Designing an antibody Fv against a DUF4176 domain-containing protein

One glutamate, set in a loop of the target, is met by both chains of the antibody at once. The target is a DUF4176 domain-containing protein from Bacillaceae, and the binder is an Fv made of a VH and a VL chain. No experiment stands behind the structures or binding outcomes described here; all are predictions.

The target sequence: MKKYLPIGSVVLLKGGEKRIMIYGRQQKELRSDKIWNYIACLYPEGNLSEDYMYLFNQDQIERVYFVGF

The starting design: VH: DVQLQQSGAELVRPGASVKLSCKASGYTGTNYEIHWVKQTPVHGLEWIGAILIKTGRTAYSQKFKGKATKTADKSSSTAYMELRSLTSEDSAVYYCTISSILSTHLDYWGQGTLVTVSS VL: DIVMTQSPKSMSMSVGERVTLSCKASENIGSYVSWYQQKPEQSPKLLIYGASRRHTGVPDRFTGSGSATDFTLTLSSVQAEDLADYYCGQGSRFPYTFGAGTKLELK

Predicted structure:
Amino acid sequence: MKKYLPIGSVVLLKGGEKRIMIYGRQQKELRSDKIWNYIACLYPEGNLSEDYMYLFNQDQIERVYFVGF
Amino acid sequence: DVQLQQSGAELVRPGASVKLSCKASGYTGTNYEIHWVKQTPVHGLEWIGAILIKTGRTAYSQKFKGKATKTADKSSSTAYMELRSLTSEDSAVYYCTISSILSTHLDYWGQGTLVTVSS
Amino acid sequence: DIVMTQSPKSMSMSVGERVTLSCKASENIGSYVSWYQQKPEQSPKLLIYGASRRHTGVPDRFTGSGSATDFTLTLSSVQAEDLADYYCGQGSRFPYTFGAGTKLELK
Repeated sequence: MKKYLPIGSVVLLKGGEKRIMIYGRQQKELRSDKIWNYIACLYPEGNLSEDYMYLFNQDQIERVYFVGF
Repeated sequence: DVQLQQSGAELVRPGASVKLSCKASGYTGTNYEIHWVKQTPVHGLEWIGAILIKTGRTAYSQKFKGKATKTADKSSSTAYMELRSLTSEDSAVYYCTISSILSTHLDYWGQGTLVTVSS
Repeated sequence: DIVMTQSPKSMSMSVGERVTLSCKASENIGSYVSWYQQKPEQSPKLLIYGASRRHTGVPDRFTGSGSATDFTLTLSSVQAEDLADYYCGQGSRFPYTFGAGTKLELK
């Protein structure tokens, strides 16, 4: 059973140095061949532009700083 | 494995331009930059600038504005850097490197391209 | 621009000795420091990022430490293959800047 972090969660990815905040969830579906578990932006900056968005999956999360509500 | 394959050595005359290439393969980050670094015995390692492959947005060291122009081809994961109005001060090894937008370090480096400017 | 000052400029070592290299930043850069190894005729290779985190494949004899302005790279037991130039670099803000390097040589 996969449990995905809610929007607003703040995490650090393996190899990363900057905290990111999850602002969208795209779950893996059998109907799609391009699915990422999460999209995030830099925390605390929150910039949602293409320059600062990051797509990633749950297994890349090294640390959770905050679980969204 | 991650590889950054750079174009071959260049021997050029003063005043000419040269365009260097850097092709990335095997990198798994979903939003990343290619950085360019100049190395000479006199000045050591000097950061030239970076380009976001996804969007083409650039940043330049002030020292290299007007000297270097960076472009990218997203479909081939290839970054380019053109050096204009070459002088002997531009003779160096030029590295491309790769970094996630989530990092502040330069993860993987290409093999370097030697540029020699001779009169 | 942030100035990164490395010391010593060079040092001669015997295999098995402990080595400590210093890197000082001209302003507070948090932990946004990385260390690079460059062997003769090769490109730089990332060793340490975030002041103290080892990059994949880096032996545990390499240890980074420090924060704010004072950073060190320690080799607990130098090996023959560790002969190289070592550079620190800051990633706190653009332009990224590097120290002048420390050359590690065998006696």

Numbering runs sequentially along each chain and follows no antibody scheme. The glutamate is target Glu17. At the start it takes hydrogen bonds from VH Leu102, Thr104 and His105 in CDR-H3 and from VL Gly50, while VL Tyr32 and Tyr49 lie against it. CDR-H1 and CDR-H2 cover the target stretch from Glu50 to Leu55, and VL Arg53 reaches target Glu62. Each trial is compared with the best design so far, called the reference.

1. Where does VL p.Ser31Thr stand relative to the reference in predicted binding? About level. Serine at this CDR-L1 position only grazes target Glu17, and threonine does the same. The extra methyl group finds no new partner, as one might expect at the rim of an interface. The starting design remains the reference.

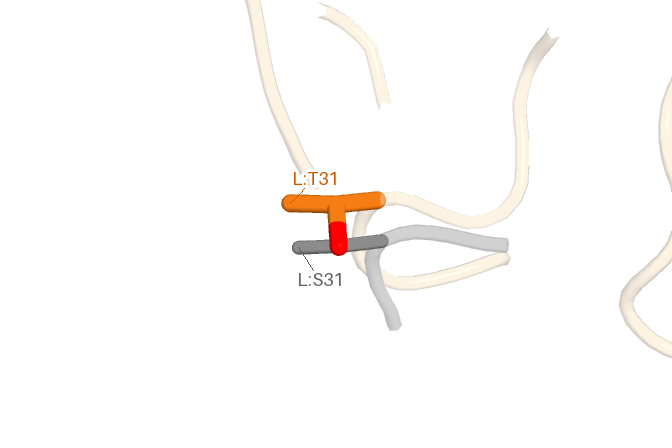
VL p.Ser31Thr, with no target residue near enough to draw; in the close-ups the old side chain is gray, the new one orange and target residues blue. These views use one predicted model apiece and draw its polar contacts as dashes; the text goes by what most predictions agree on, which may be fewer bonds.

2. What, is the predicted effect of VL p.Tyr32Ala on binding? Negligible. The tyrosine ring rests against target Glu17, whereas alanine makes no lasting contact with the target. The hydrogen bond from VH Ser103 to the backbone of target Gly15 also disappears. Both contacts seem dispensable, perhaps because CDR-H3 still holds the glutamate. With nothing gained, tyrosine stays.

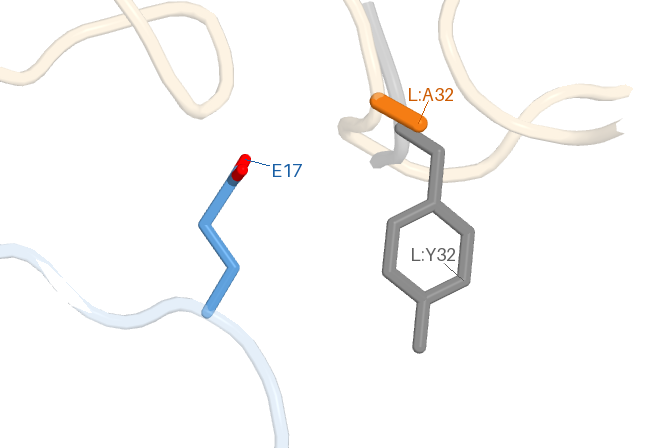
VL p.Tyr32Ala beside target Glu17.

3. Is VH p.Ile101Leu expected to increase affinity for the target? No; a large decrease is expected. Ile101, in CDR-H3, lies against target Tyr52 and Tyr54, and its backbone hydrogen-bonds to target Lys18. With leucine, the binder cannot be placed reliably, so there are no new contacts to read. The two side chains are isomers, but isoleucine branches at the beta carbon and leucine one carbon farther out. That shape may matter for fitting against the rings or for holding the loop's conformation. Isoleucine is kept.

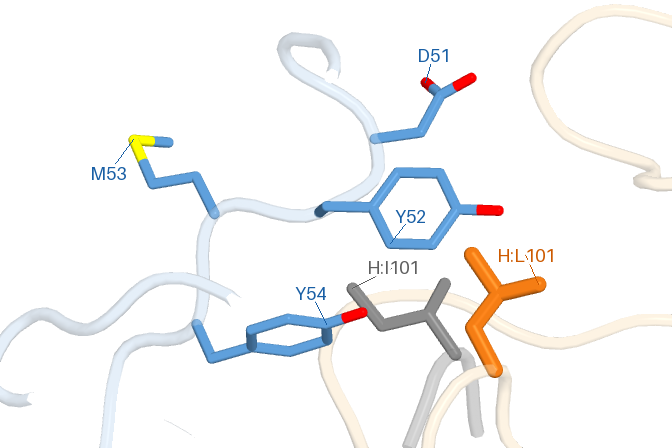
VH p.Ile101Leu with target Asp51, Tyr52, Met53 and Tyr54.

4. Where does VH p.Ile101Lys fall against the reference in predicted binding? Far behind. Again no trustworthy bound arrangement emerges. Lysine puts a flexible, charged chain where a compact hydrocarbon meets the two target tyrosines. Charge cannot be the whole story at this position, since neutral leucine also fares badly; what both lack is isoleucine's beta-branched shape. The reference is unchanged.

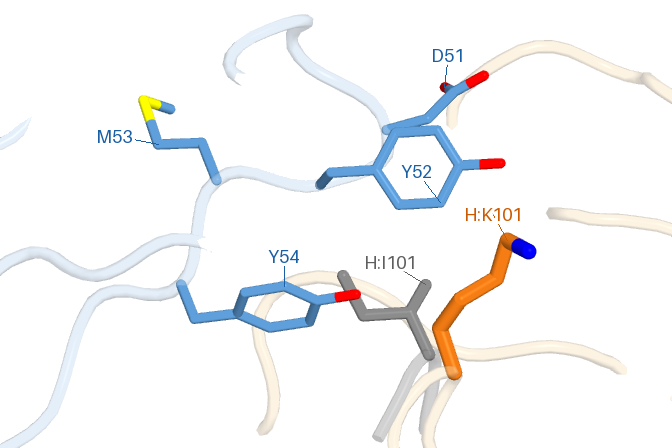
VH p.Ile101Lys with target Asp51, Tyr52, Met53 and Tyr54.

5. What verdict sums up the predicted effect of VL p.Arg53Lys? Improvement. Arginine at this CDR-L2 position forms a salt bridge with Glu62, on a target strand, and lysine forms the same bridge. The contacts therefore do not explain the gain, though the smaller charged group may be easier to accommodate. This variant becomes the reference.

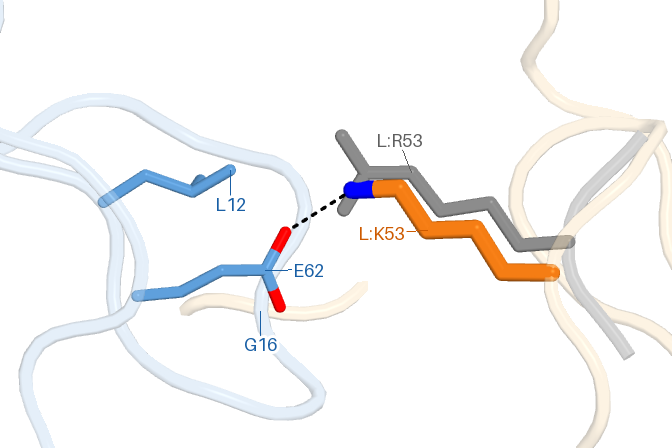
VL p.Arg53Lys with target Leu12, Gly16 and Glu62.

6. Should we expect VH p.Leu102Arg to raise affinity? No; a steep fall is predicted. Leu102 sits against target Leu13, Ile20 and Tyr54, a hydrophobic patch formed by strands, while its backbone pairs with that of target Glu17 and Lys18. The arginine variant has no dependable modelled position on the target. A long, charged side chain is probably too bulky for this patch and costly to strip of water. It is not adopted.

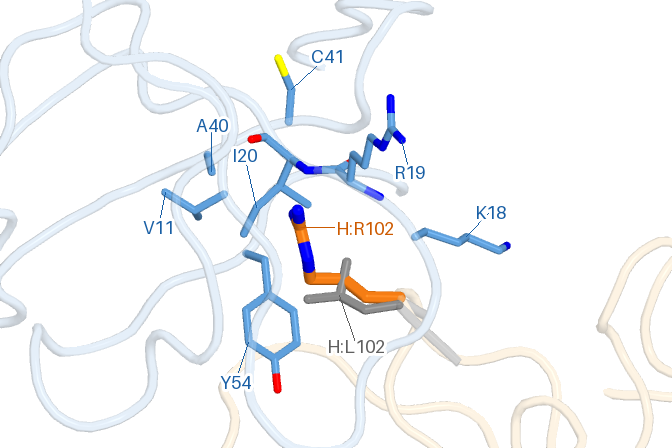
VH p.Leu102Arg, laid onto the earlier design's pose, with target Val11, Lys18, Arg19, Ile20, Ala40, Cys41 and Tyr54.

7. How does VH p.Leu102Val compare with the reference in predicted binding? It comes out ahead. Valine gives up target Leu13 but keeps Ile20, Tyr54 and the backbone pairing with Glu17 and Lys18. Around it, VH Ser100 now meets target Tyr54, VH Thr104 meets target Lys18, and the backbone of VH His105 hydrogen-bonds to target Glu17, although VH Ile101 loses its backbone bond to target Lys18. A smaller hydrophobic side chain may let the loop settle more snugly, and valine suits the extended backbone that such pairing usually requires. Valine enters the reference, alongside VL Lys53.

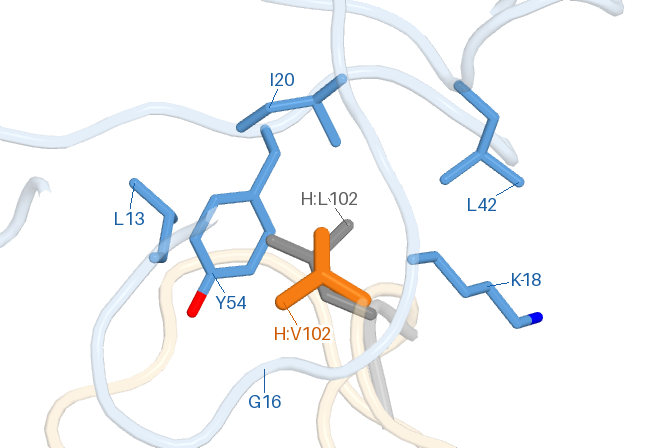
VH p.Leu102Val with target Leu13, Gly16, Lys18, Ile20, Leu42 and Tyr54.

8. What change in binding is predicted for VH p.Lys54Arg? None, or nearly so. Lysine in this CDR-H2 position leans on target Glu50. Arginine keeps that contact and extends to target Met53, which VH Asn31 now also lies against. Neither residue forms a salt bridge here, and the extra touching brings no clear benefit. The reference keeps lysine.

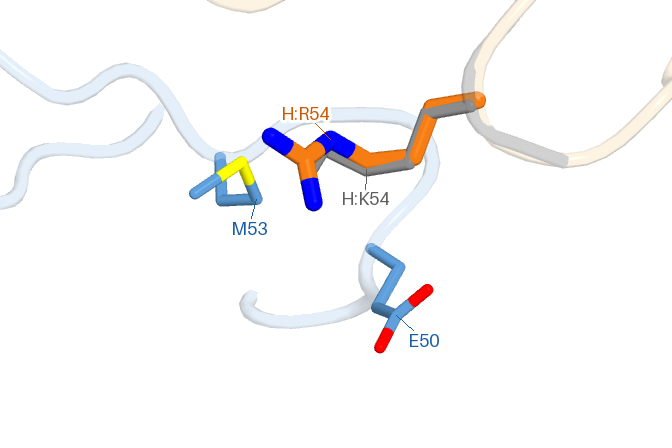
VH p.Lys54Arg with target Glu50 and Met53.

9. Are VH p.Thr30Asn, p.Asn31Phe and p.Thr104Glu together expected to increase affinity? No; a large decrease is expected, and the modelled complex is too uncertain to interpret. In the reference, Thr30 lies against target Trp36 and Leu55 and hydrogen-bonds to the Leu55 backbone. Asn31 bonds to the backbone of target Glu50, Asp51 and Met53, which a phenylalanine side chain cannot do. Thr104 bonds to target Glu17, so a glutamate there would bring like charges together. Any of these could do harm, and the trial cannot separate them. None is retained.

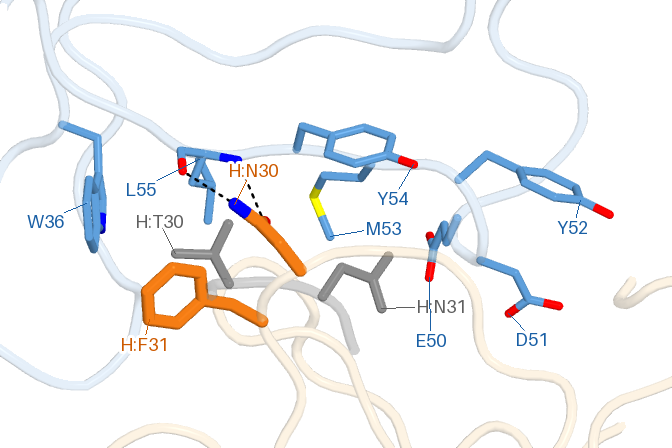
VH p.Asn31Phe and p.Thr30Asn with target Trp36 and the stretch from Glu50 to Leu55.

10. Where do VH p.Thr55Arg, p.Arg57Ile and p.Val102Ile together leave predicted binding? Behind the reference. The salt bridge to target Asp51 moves from VH position 57 to 55, at the expense of Thr55's hydrogen bond to Asp51 and its contact with target Glu50. Ile57 rests on target Asp51 and Tyr52, and VH Leu52 also gains contact with that tyrosine. Ile102 keeps the backbone pairing and target Tyr54, but touches Leu13 and Gly16 instead of Ile20. VH Asn31 loses its bond to the target Glu50 backbone, and VH Ser100 leaves target Tyr54. The new hydrophobic contacts apparently do not repay these losses, though no one replacement can be blamed. The reference stands.

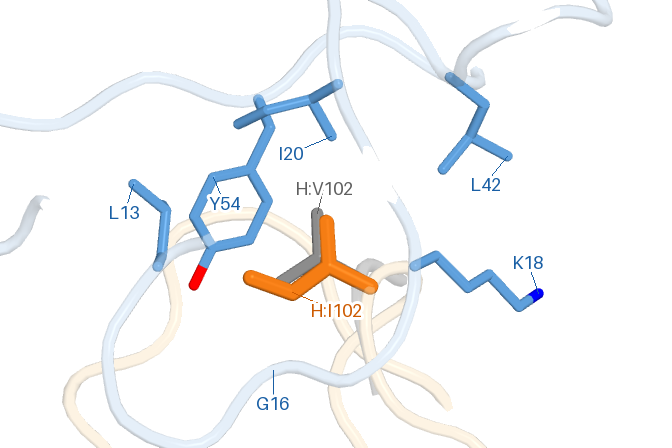
VH p.Val102Ile with target Leu13, Gly16, Lys18, Ile20, Leu42 and Tyr54.

11. Which word describes the predicted effect of VH p.Lys54Arg with VL p.Tyr32Arg and p.Lys53Leu? Decline, and a large one. No reliable binding geometry is found. Since the VH replacement is neutral alone, suspicion falls on the VL pair or on the combination. Leucine cannot maintain Lys53's salt bridge to target Glu62, and arginine replaces the ring beside target Glu17 with a long, charged chain. The lost bridge is a plausible cause, but it is not tested alone. All three replacements are dropped.

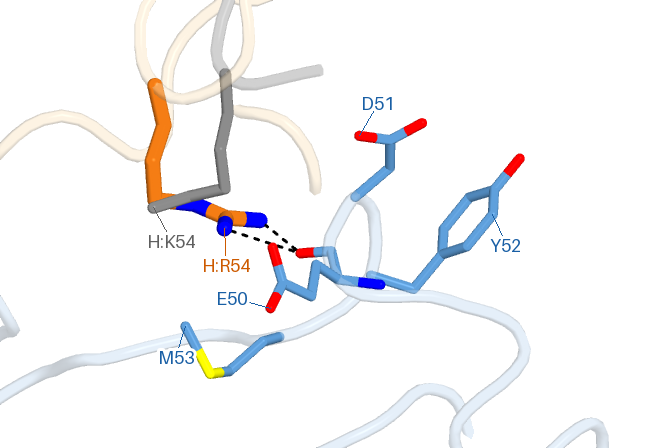
VH p.Lys54Arg with target Glu50, Asp51, Tyr52 and Met53.

12. Is affinity expected to rise with VH p.Gly29Ala, p.Glu33Arg and p.Lys54Arg together? Yes, an increase is expected. Gly29 only brushes target Tyr54, whereas alanine sets a methyl group against it. Glu33 has no consistent target contact, and arginine just reaches target Tyr52. Arg54 leaves target Glu50, lies against Met53 and forms a salt bridge with Glu29. Meanwhile VH Asn31 and Ser100 lose contact with target Tyr54, and VH Thr104 with target Lys18. Exchanging a negative charge for a positive one may suit this acidic region. Arg54 alone brings no gain in trial 8, so its companions seem necessary, but their shares are unknown. All three pass into the reference.

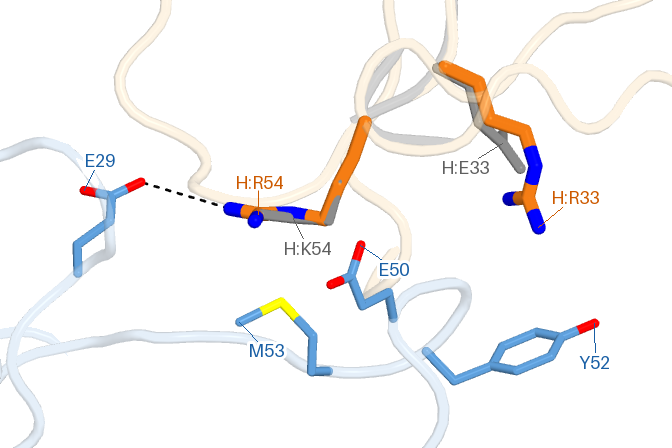
VH p.Lys54Arg and p.Glu33Arg with target Glu29, Glu50, Tyr52 and Met53.

13. Where does the combination of VH p.Asn31Asp, VH p.Arg54Leu and VL p.Tyr49Pro stand in predicted binding? Far behind the reference, with no convincing placement on the target. Aspartate lacks the amide hydrogens that Asn31 can offer to the backbone of target Glu50, Asp51 and Met53, and it adds negative charge near acids. Leucine cannot bridge to target Glu29. Proline removes a framework tyrosine lying against target Gly15 and Glu17, and may distort the VL backbone. Their separate effects are unresolved, and none is kept.

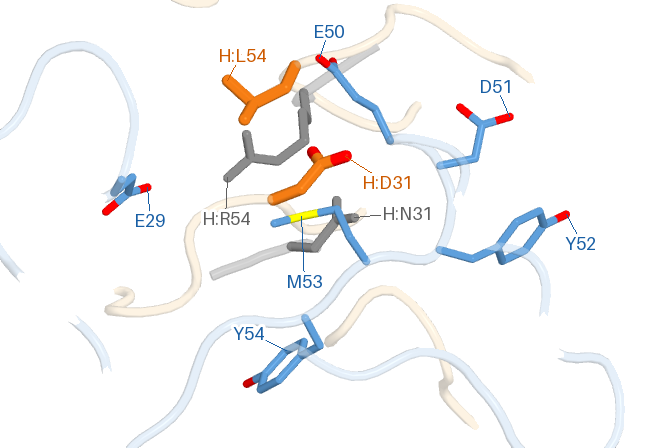
VH p.Asn31Asp and p.Arg54Leu, laid onto the earlier design's pose, with target Glu29 and the stretch from Glu50 to Tyr54.

14. How would one word describe the predicted effect of VL p.Tyr32His? Neutral. The smaller ring only skims target Glu17, where tyrosine lies fully against it. VH Thr104 regains contact with target Lys18, while VH His105 loses its backbone bond to target Glu17. As with alanine, the tyrosine's contact appears to contribute little. The reference stays as it is.

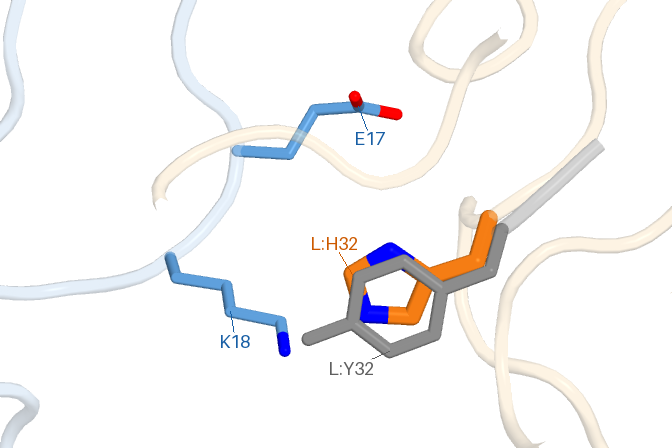
VL p.Tyr32His with target Glu17 and Lys18.

15. Is VH p.Thr30Asn, combined with VL p.Tyr32Leu and p.Lys53Arg, expected to increase affinity? No; a large decrease is expected, although most contacts survive. Asn30 keeps both the contact and the backbone hydrogen bond with target Leu55 but loses Trp36, perhaps for want of threonine's methyl group. Leu32 still meets target Glu17. Arg53 still bridges to target Glu62, yet reverses the gain of trial 5. That reversal and the lost tryptophan contact may both contribute, but the contacts do not fully explain so large a drop. The variant is set aside.

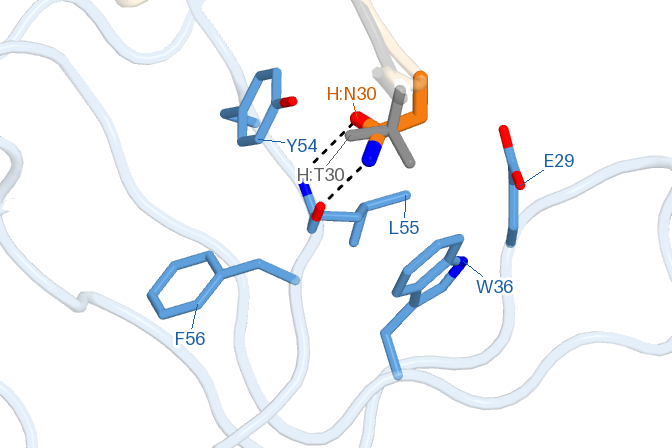
VH p.Thr30Asn with target Glu29, Trp36, Tyr54, Leu55 and Phe56.

The best design overall is the reference from trial 12. It carries VH p.Gly29Ala, p.Glu33Arg, p.Lys54Arg and p.Leu102Val, together with VL p.Arg53Lys. It is predicted to bind far better than the starting design, and its interface is modelled with confidence.

The final design: VH: DVQLQQSGAELVRPGASVKLSCKASGYTATNYRIHWVKQTPVHGLEWIGAILIRTGRTAYSQKFKGKATKTADKSSSTAYMELRSLTSEDSAVYYCTISSIVSTHLDYWGQGTLVTVSS VL: DIVMTQSPKSMSMSVGERVTLSCKASENIGSYVSWYQQKPEQSPKLLIYGASKRHTGVPDRFTGSGSATDFTLTLSSVQAEDLADYYCGQGSRFPYTFGAGTKLELK

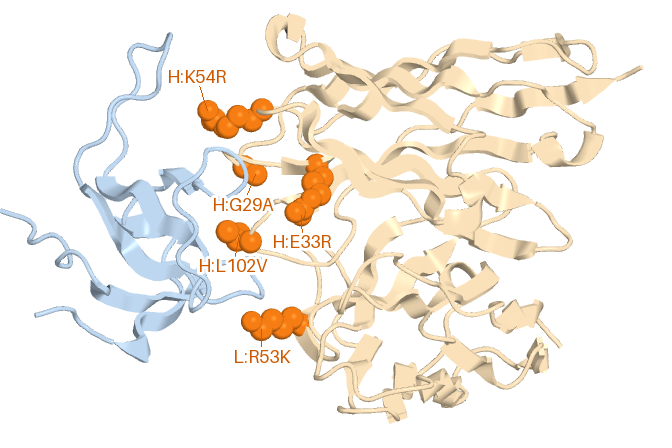
The whole final complex, with the target pale blue, the binder pale orange and side chains that differ from the start as orange spheres.

What, then, does this target want from a binder? At the center, the predictions favor compact, beta-branched hydrophobic residues in CDR-H3: isoleucine at VH 101 against target Tyr52 and Tyr54, and valine at VH 102 against target Ile20 and Tyr54, its backbone paired with target Glu17 and Lys18. VH Thr104, VH His105 and the backbone of VL Gly50 supply hydrogen bonds to that glutamate, with VL Tyr49 alongside. In CDR-H1, the favored design keeps Thr30 against target Trp36 and Leu55, and the neutral amide of Asn31 on the target backbone.

Around this core, the predictions favor positive partners for the target's acids: lysine rather than arginine at VL 53 for Glu62, VH Arg57 supported by Thr55 for Asp51, and VH Arg54 for Glu29, the last helping only in company with VH Ala29 and Arg33. VL 31 and 32 tolerate the single replacements tried. The clearest things to avoid are a long, charged side chain at VH 101 or 102, and even leucine at VH 101. With less certainty, because the evidence comes from combined replacements, the predictions also argue against changing VH Thr30 or Asn31, placing an acid beside target Glu17, or giving up the salt bridges to target Glu29 and Glu62.